User: The target is the preprotein translocase subunit SecB from Chryseobacterium: MKTNLQTIILAETSFKRDRSMKPEDKLKLSTEIEIKHGIVKDSFLVVEFIYNASFYYSKKDKKNNQITYSSKHVAQFELSEFDIENNDDLLLAERFSNVNAAAMIFPFIRENIATISAKAGMASLIIPIANFITLYEEKKEKERQKEDKTKNDK

The starting design is a 70-residue minibinder: FEEEARRFADFLEAAARRPGPKSRYLRPYVQYLRDLLREARSGEESPADLEAIFAVFFEGFEENGSSLLQ

In silico complex, binder last:
């Protein structure tokens, strides 16, 4: 399987800032990442990267002193040496989407949140770097554990 | 990996200076590589983790990135 990146677009984004800022306080970060993929016309891989972040000053203030960010980025890759009828190729596309495509999209997310937070009149928010191999392995392990629980109890 | 990442960032930054539609695609990558290098110098992150992050990114770019440079 070979891939050729065609586009990365920002399909949706939102940013909300609480105006009650305390200059000396450090912000804490909570994130939620969702990566989806689909194959179109048997030859194009579409990867959606949904990133949700909440920044807050303390756990007690989570509801009242929260900065929230969300984005959906959509990347399109042309596939070659790819057979949609081959399950091994489908597994390669899944892994590529969650690891390599995610790693190529993530710098665009970092740029967007840094830019939009600066436009909101604050110091640019810099989200931490990420290891998408580790995140993918954790996602697969959670899926395996959920499957086991369903078979054992339900 | 630091020397490799620095050379790659320098290469992409030079490519990004060309006017054109592709230059906007390269800036986030240059900034990300600079951030990785800054983390490596700080010593706060595991060197093995930083190397893995670079390797995944570089692998993705090698497979796809030639279209971004044209």
């Amino acid at each position: 399987m070979k891939t050729n990146l065609q586009t990365i677009i920002l399909a949706e984004t939102s940013f909300k800032r609480d105006r009650s800022m305390k200059p000396e306080d450090k912000l804490k970060l909570s994130t939620e990442i969702e990566i989806k993929h689909g194959i179109v016309k048997d030859s194009f891989l579409v990867v959606e990267f949904i990133y949700n972040a909440s920044f807050y000053y303390s756990k007690k203030d989570k509801k009242n002193n929260q900065i929230t960010y969300s984005s959906k980025h959509v990347a399109q890759f042309e596939l070659s040496e790819f057979d949609i009828e081959n399950n091994d190729d489908l597994l390669l596309a899944e892994r590529f989407s969650n690891v390599n495509a995610a790693a190529m999209i993530f710098p665009f997310i970092r740029e967007n949140i840094a830019t939009i937070s600066a436009k909101a009149g604050m110091a640019s928010l810099i989200i931490p770097i990420a290891n998408f191999i580790t995140l993918y392995e954790e996602k697969k392990e959670k899926e395996r554990q959920k499957e086991d629980k369903t078979k054992n109890d339900k | 990996f630091e020397e490799e990442a620095r050379r790659f960032a320098d290469f992409l930054e030079a490519a990004a200076r060309r006017p054109g539609p592709k230059s906007r695609y390269l800036r986030p990558y240059v900034q990300y590589l600079r951030d990785l290098l800054r983390e490596a110098r700080s010593g706060e992150e595991s060197p093995a983790d930083l190397e893995a992050i670079f390797a995944v990114f570089f692998e993705g770019f090698e497979e796809n990135g030639s279209s971004l440079l044209q």

Where do they meet?

Reply: Every structure and outcome here comes from computational prediction, with nothing measured. The binder's second helix lies against target helix residues M104, F106, P107, F108, R110 and E111. Its third helix runs from the target loop at I129 to N131, past V99 and N100, to the strand carrying T3, N4 and L5.

User: Binder V56, in the third helix, rests against target V99 and I133. What does V56H do?

Reply: It is predicted to be deleterious, so the starting design stays. Histidine keeps only the contact with target I133. A larger, polar ring may fit these surroundings less well.

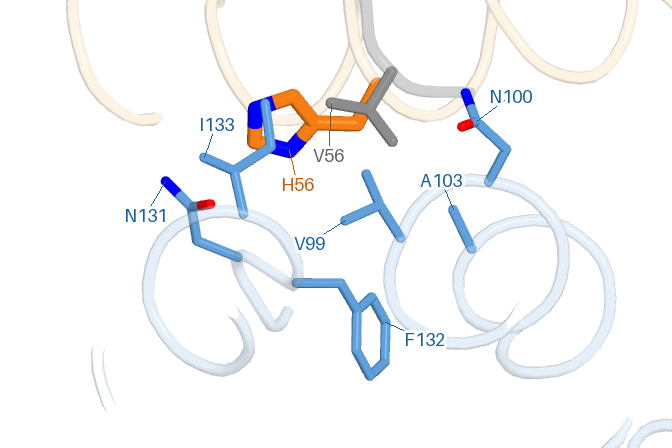
V56H beside target V99 and I133, with the old side chain gray, the new one orange and target residues blue. These views use one predicted model apiece and draw its polar contacts as dashes; a bond that most other predictions lack is treated as absent in the text.

User: Further along, binder N64 hydrogen-bonds to target T3 and the backbone of N4 and L5, and touches F77 and M104. What about N64S?

Reply: This mutation is computed to be strongly favorable and is carried forward. Serine keeps those neighbors and the bond to target T3, while its own backbone now bonds to that of L5. Binder K22 and V56 gain hydrogen bonds to target Q6 and N100, respectively. The smaller side chain probably lets the main chain settle against the strand.

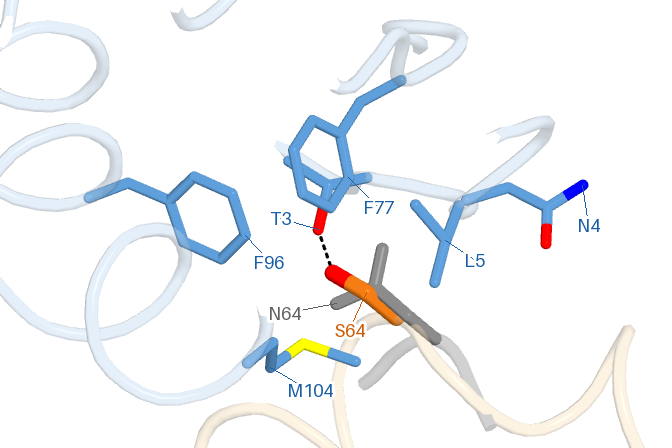
N64S among target T3, N4, L5, F77 and M104.

User: Binder V56 still touches target V99 and I133, and its backbone bonds to N100. How does V56H fare on this background?

Reply: It is computed to be unfavorable and is dropped. Histidine retains those contacts and adds target N131, while binder K22 loses its bond to target Q6. The local contacts do not explain the decline.

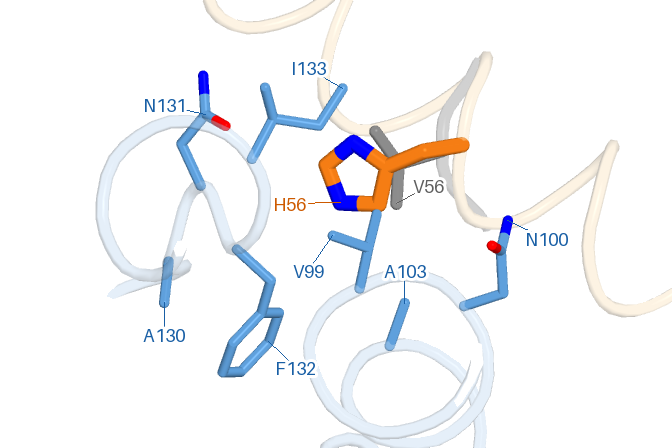
V56H near target V99, N100, N131 and I133.

User: Near the end of the third helix, binder S67 hydrogen-bonds to the backbone of target L5. And S67N?

Reply: The prediction is neutral, so serine stays. Asparagine keeps the bond and touches target N4, and binder Y25 gains a bond to the backbone of target I8. Either small polar residue seems adequate.

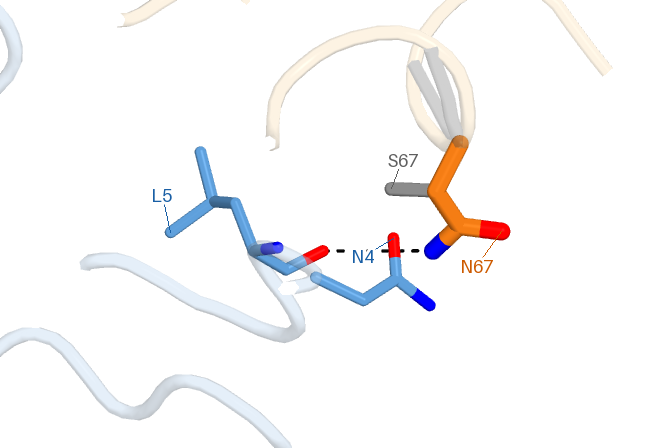
S67N next to target N4 and L5.

User: In the second helix, binder Y25 contacts target F108, and binder L36 contacts target I129. What follows from Y25T/L36I?

Reply: The pair is predicted to be neutral and is not kept. Threonine only grazes target F108, while isoleucine holds I129, now joined by binder Y32. Losses and gains may offset each other.

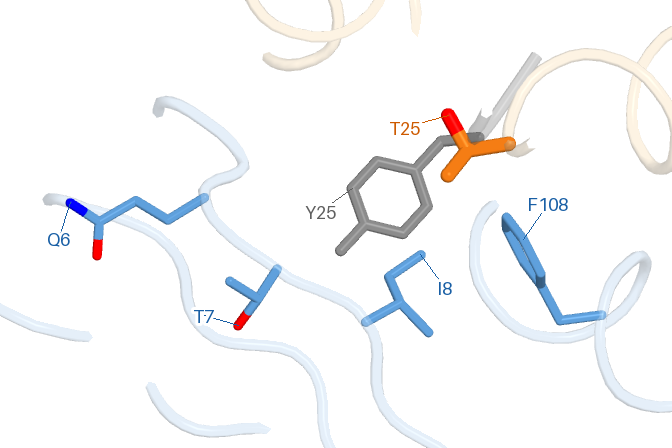
Y25T with target T7, I8 and F108.

User: In the third helix, binder F57 lightly brushes target A103 and P107, as binder G60 does target N100 and M104. What about F57V/G60W?

Reply: This design is computed to be strongly unfavorable and is discarded. Valine makes no lasting target contact, tryptophan leans on target M104, and the bonds from binder K22 and V56 disappear, although others form at target A130 and N131. Tryptophan may crowd the interface, or phenylalanine may have supported the binder's fold; the two cannot be separated.

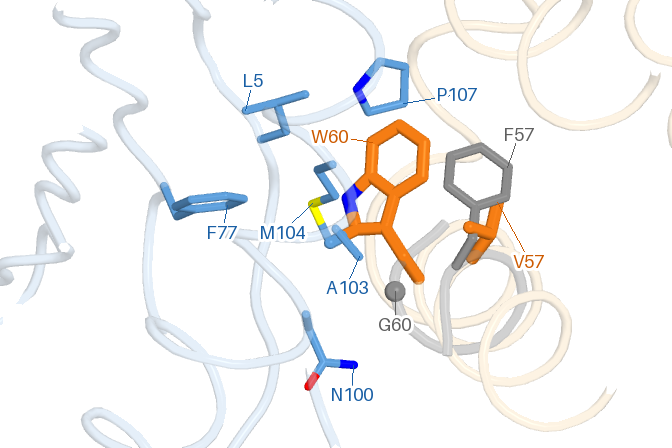
F57V/G60W facing target N100, A103, M104 and P107.

User: Binder Y29, in the second helix, lies on target M104, P107 and F108 and bonds to the M104 backbone. Binder S64 bonds to target T3 and L5. How does Y29I/S64V do?

Reply: It is predicted to be highly deleterious, so neither mutation stays. Isoleucine loses the hydrogen bond and target F108, and valine touches only target N4. Binder S67 also lets go of target L5. Both new side chains are branched and cannot hydrogen-bond, so either could be responsible.

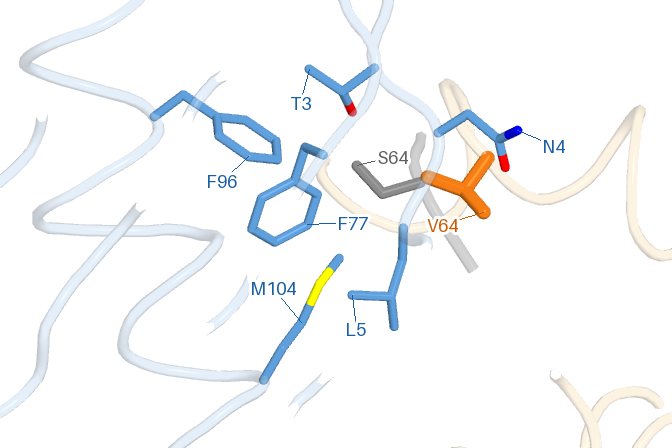
S64V among target T3, N4, L5 and F77.

User: What if binder Y29, with those same contacts, changes alone, as Y29H?

Reply: That is computed to be strongly unfavorable, and tyrosine remains. Histidine still bonds to the backbone of target M104 and touches P107 and F108, but no longer packs against M104. Binder K22 also loses its bond. This suggests that tyrosine's larger, more hydrophobic ring matters beyond its hydrogen bond.

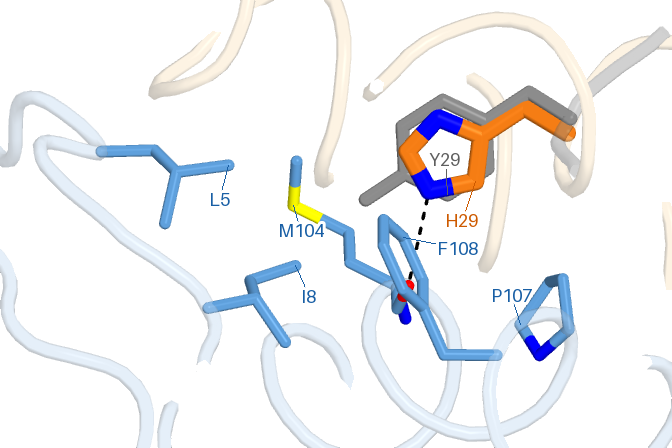
Y29H against target M104, P107 and F108.

User: Binder E45 sits in a loop without a stable target contact, and binder G60 just skims target N100 and M104. What does E45Q/G60S do?

Reply: Predicted to be beneficial, the pair joins N64S in the best design so far. Serine hydrogen-bonds to target N100 and nestles against it and M104, while glutamine grazes I129. Binder V56 gives up target V99 and N100, and binder S64 leaves target M104. Serine plausibly fills a small polar gap, but removing the loop's charge could also contribute.

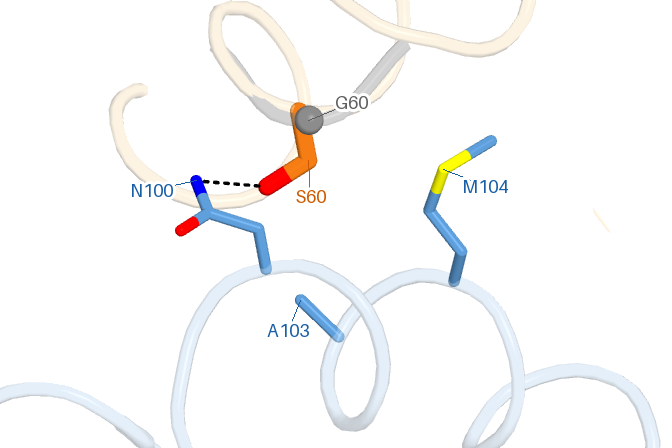
G60S beside target N100, A103 and M104.

User: Binder E2, in the first helix, has no regular partner on the target. And E2I?

Reply: It is computed to be neutral and is left out. Isoleucine also stays clear of the target, which likely explains why.

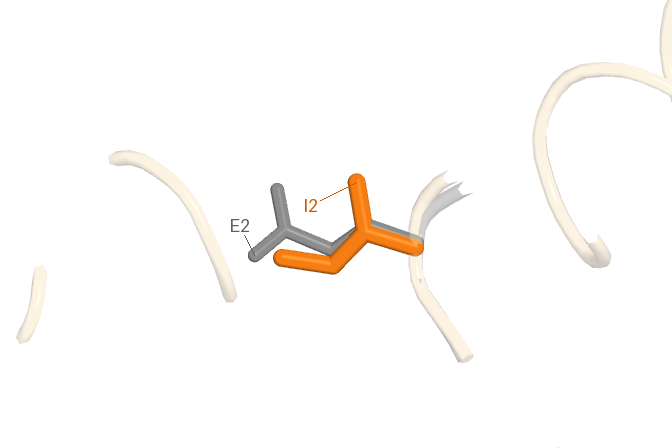
E2I, with no target residue close enough to be drawn.

User: Binder R6 is also in the first helix and off the interface, while binder S67 now bonds to target N4 and the L5 backbone. What about R6E/S67D?

Reply: Together they are predicted to be neutral, and neither is kept. Glutamate remains out of contact, and aspartate bonds to target N4 but not L5. That backbone bond appears dispensable here.

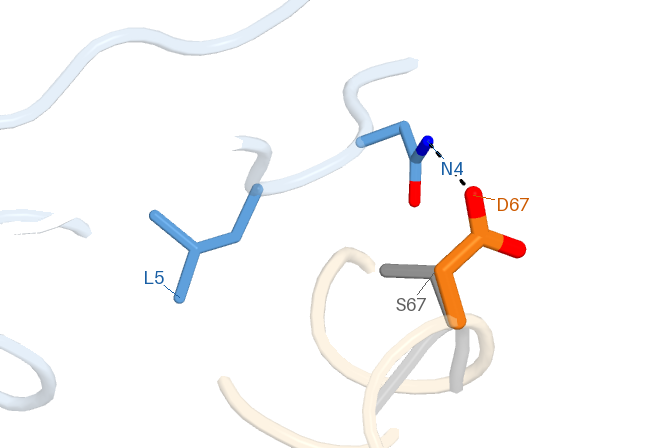
S67D next to target N4 and L5.

User: The neighboring binder residue, S66, has no persistent target contact. How does S66M fare?

Reply: The computed effect is neutral, so serine stays. Methionine finds no partner either, probably explaining the indifference. Elsewhere, binder F61 reaches target M104 and binder L68 leaves target L5.

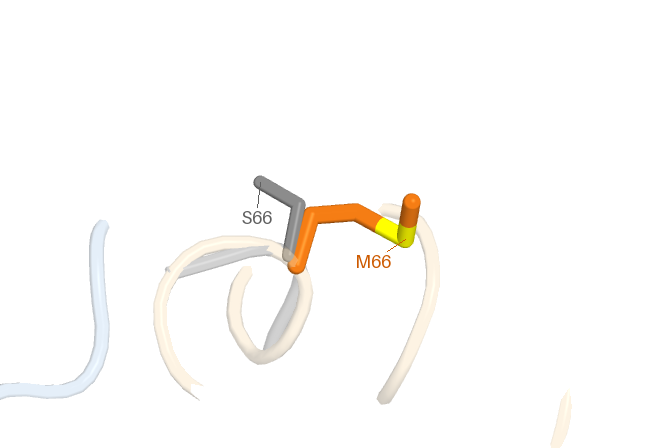
S66M, with no target residue near enough to show.

User: Binder Y25 now touches target T7, I8 and F108 and bonds to the I8 backbone. Binder S64 bonds to target T3 and L5 and touches F77. What comes of Y25L/S64D?

Reply: The design is predicted to be strongly deleterious and is set aside. Leucine retains only target F108. Aspartate keeps both bonds but lies against target F77 and F96. A charge among aromatic rings may be costly, as may the lost strand contacts, though neither mutation is isolated.

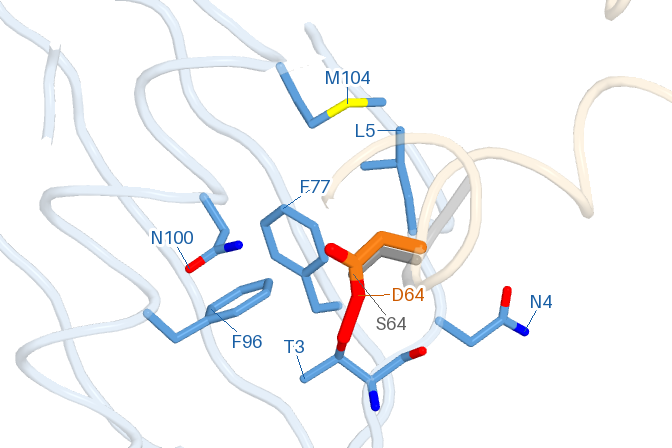
S64D among target T3, L5, F77 and F96.

User: In the third helix, binder I53 covers target I129, A130 and N131, and binder V56 now touches only target I133. What about I53V/V56H?

Reply: This pair is computed to be neutral and is not adopted. Valine loses target A130, while histidine contacts V99, N100, A103 and I133 and bonds to the V99 backbone. Given its earlier results, histidine may depend on context, perhaps accommodated here by binder V53 or S60.

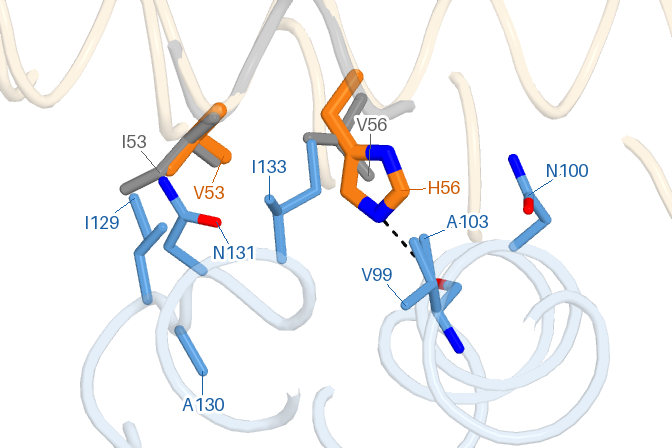
I53V/V56H with target V99, N100, I129, N131 and I133.

User: In the same helix, binder A52 scarcely reaches target N131, and binder S60 bonds to target N100 and touches M104. What does A52G/S60D do?

Reply: It is computed to be highly unfavorable, leaving the best design so far unchanged. Aspartate preserves serine's contacts, but glycine has none, and binder Y25, Y32 and I53 lose target I8, F106 and A130, respectively. Glycine may loosen the helix, or a charge may be poorly tolerated beside target M104.

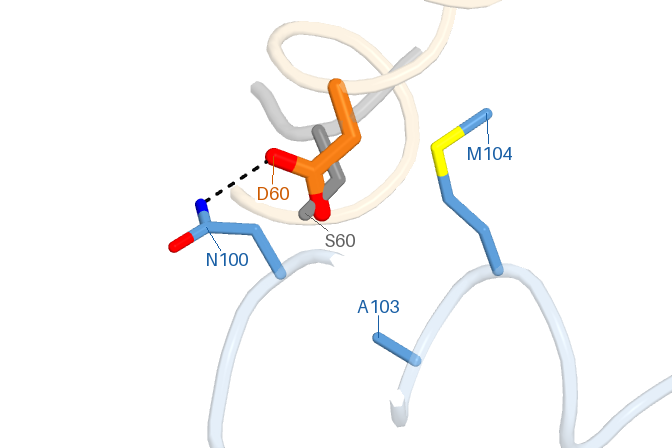
S60D beside target N100, A103 and M104.

User: Binder Q45 only brushes target I129 from its loop. And Q45R?

Reply: The mutation is predicted to be neutral, so glutamine stays. Arginine bonds to the backbone of target I129, but binder L36 loses contact with that residue, possibly an even trade.

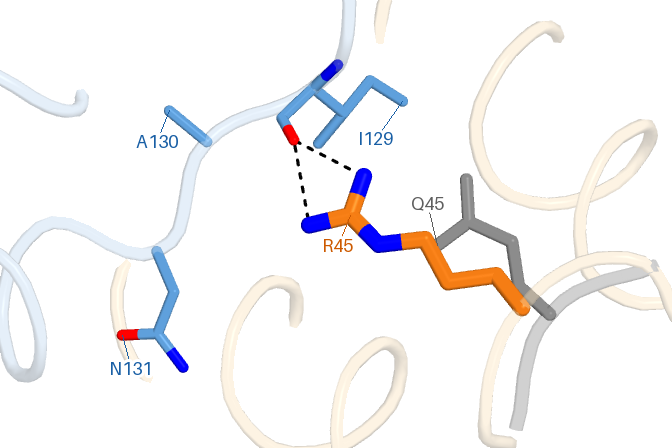
Q45R near target I129, A130 and N131.

User: Which design is best overall?

Reply: The one carrying E45Q/G60S/N64S, which has a confidently modelled interface and is computed to be far more favorable than the start: FEEEARRFADFLEAAARRPGPKSRYLRPYVQYLRDLLREARSGEQSPADLEAIFAVFFESFEESGSSLLQ

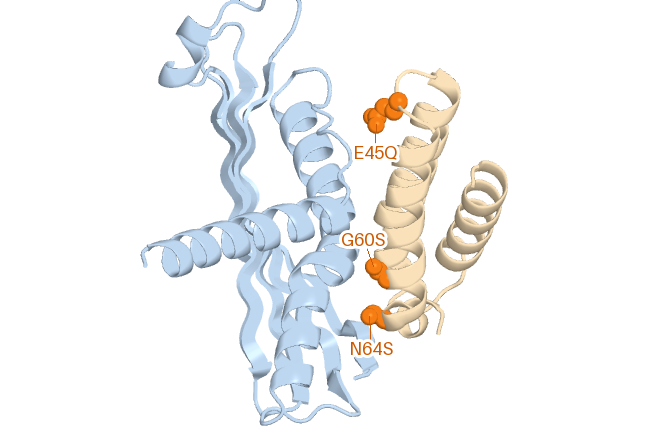
The final complex, with the target pale blue, the binder pale orange and the E45Q/G60S/N64S side chains as orange spheres.

User: What does this target want from a binder?

Reply: The predictions favor small, uncharged polar residues where the third helix meets the target. The clearest case is binder S64 against target T3 and L5. Binder S60 beside target N100 is also favored, though its gain comes together with Q45. At binder position 29 they favor tyrosine, covering target M104, P107 and F108.

Binder P28 and Y32 also lie on the target helix, and binder D35 forms a salt bridge with target R110, but none is varied. Aliphatic residues at binder positions 36, 53 and 56 cover the target from I129 to I133, and binder position 67 accepts several small polar side chains.

The predictions argue against histidine at binder position 29, and at 56 as a lone mutation. With less certainty, because the mutations come in pairs, they disfavor bulk or negative charge at 60, valine or aspartate at 64, and glycine at 52. Changes away from the interface bring no computed gain.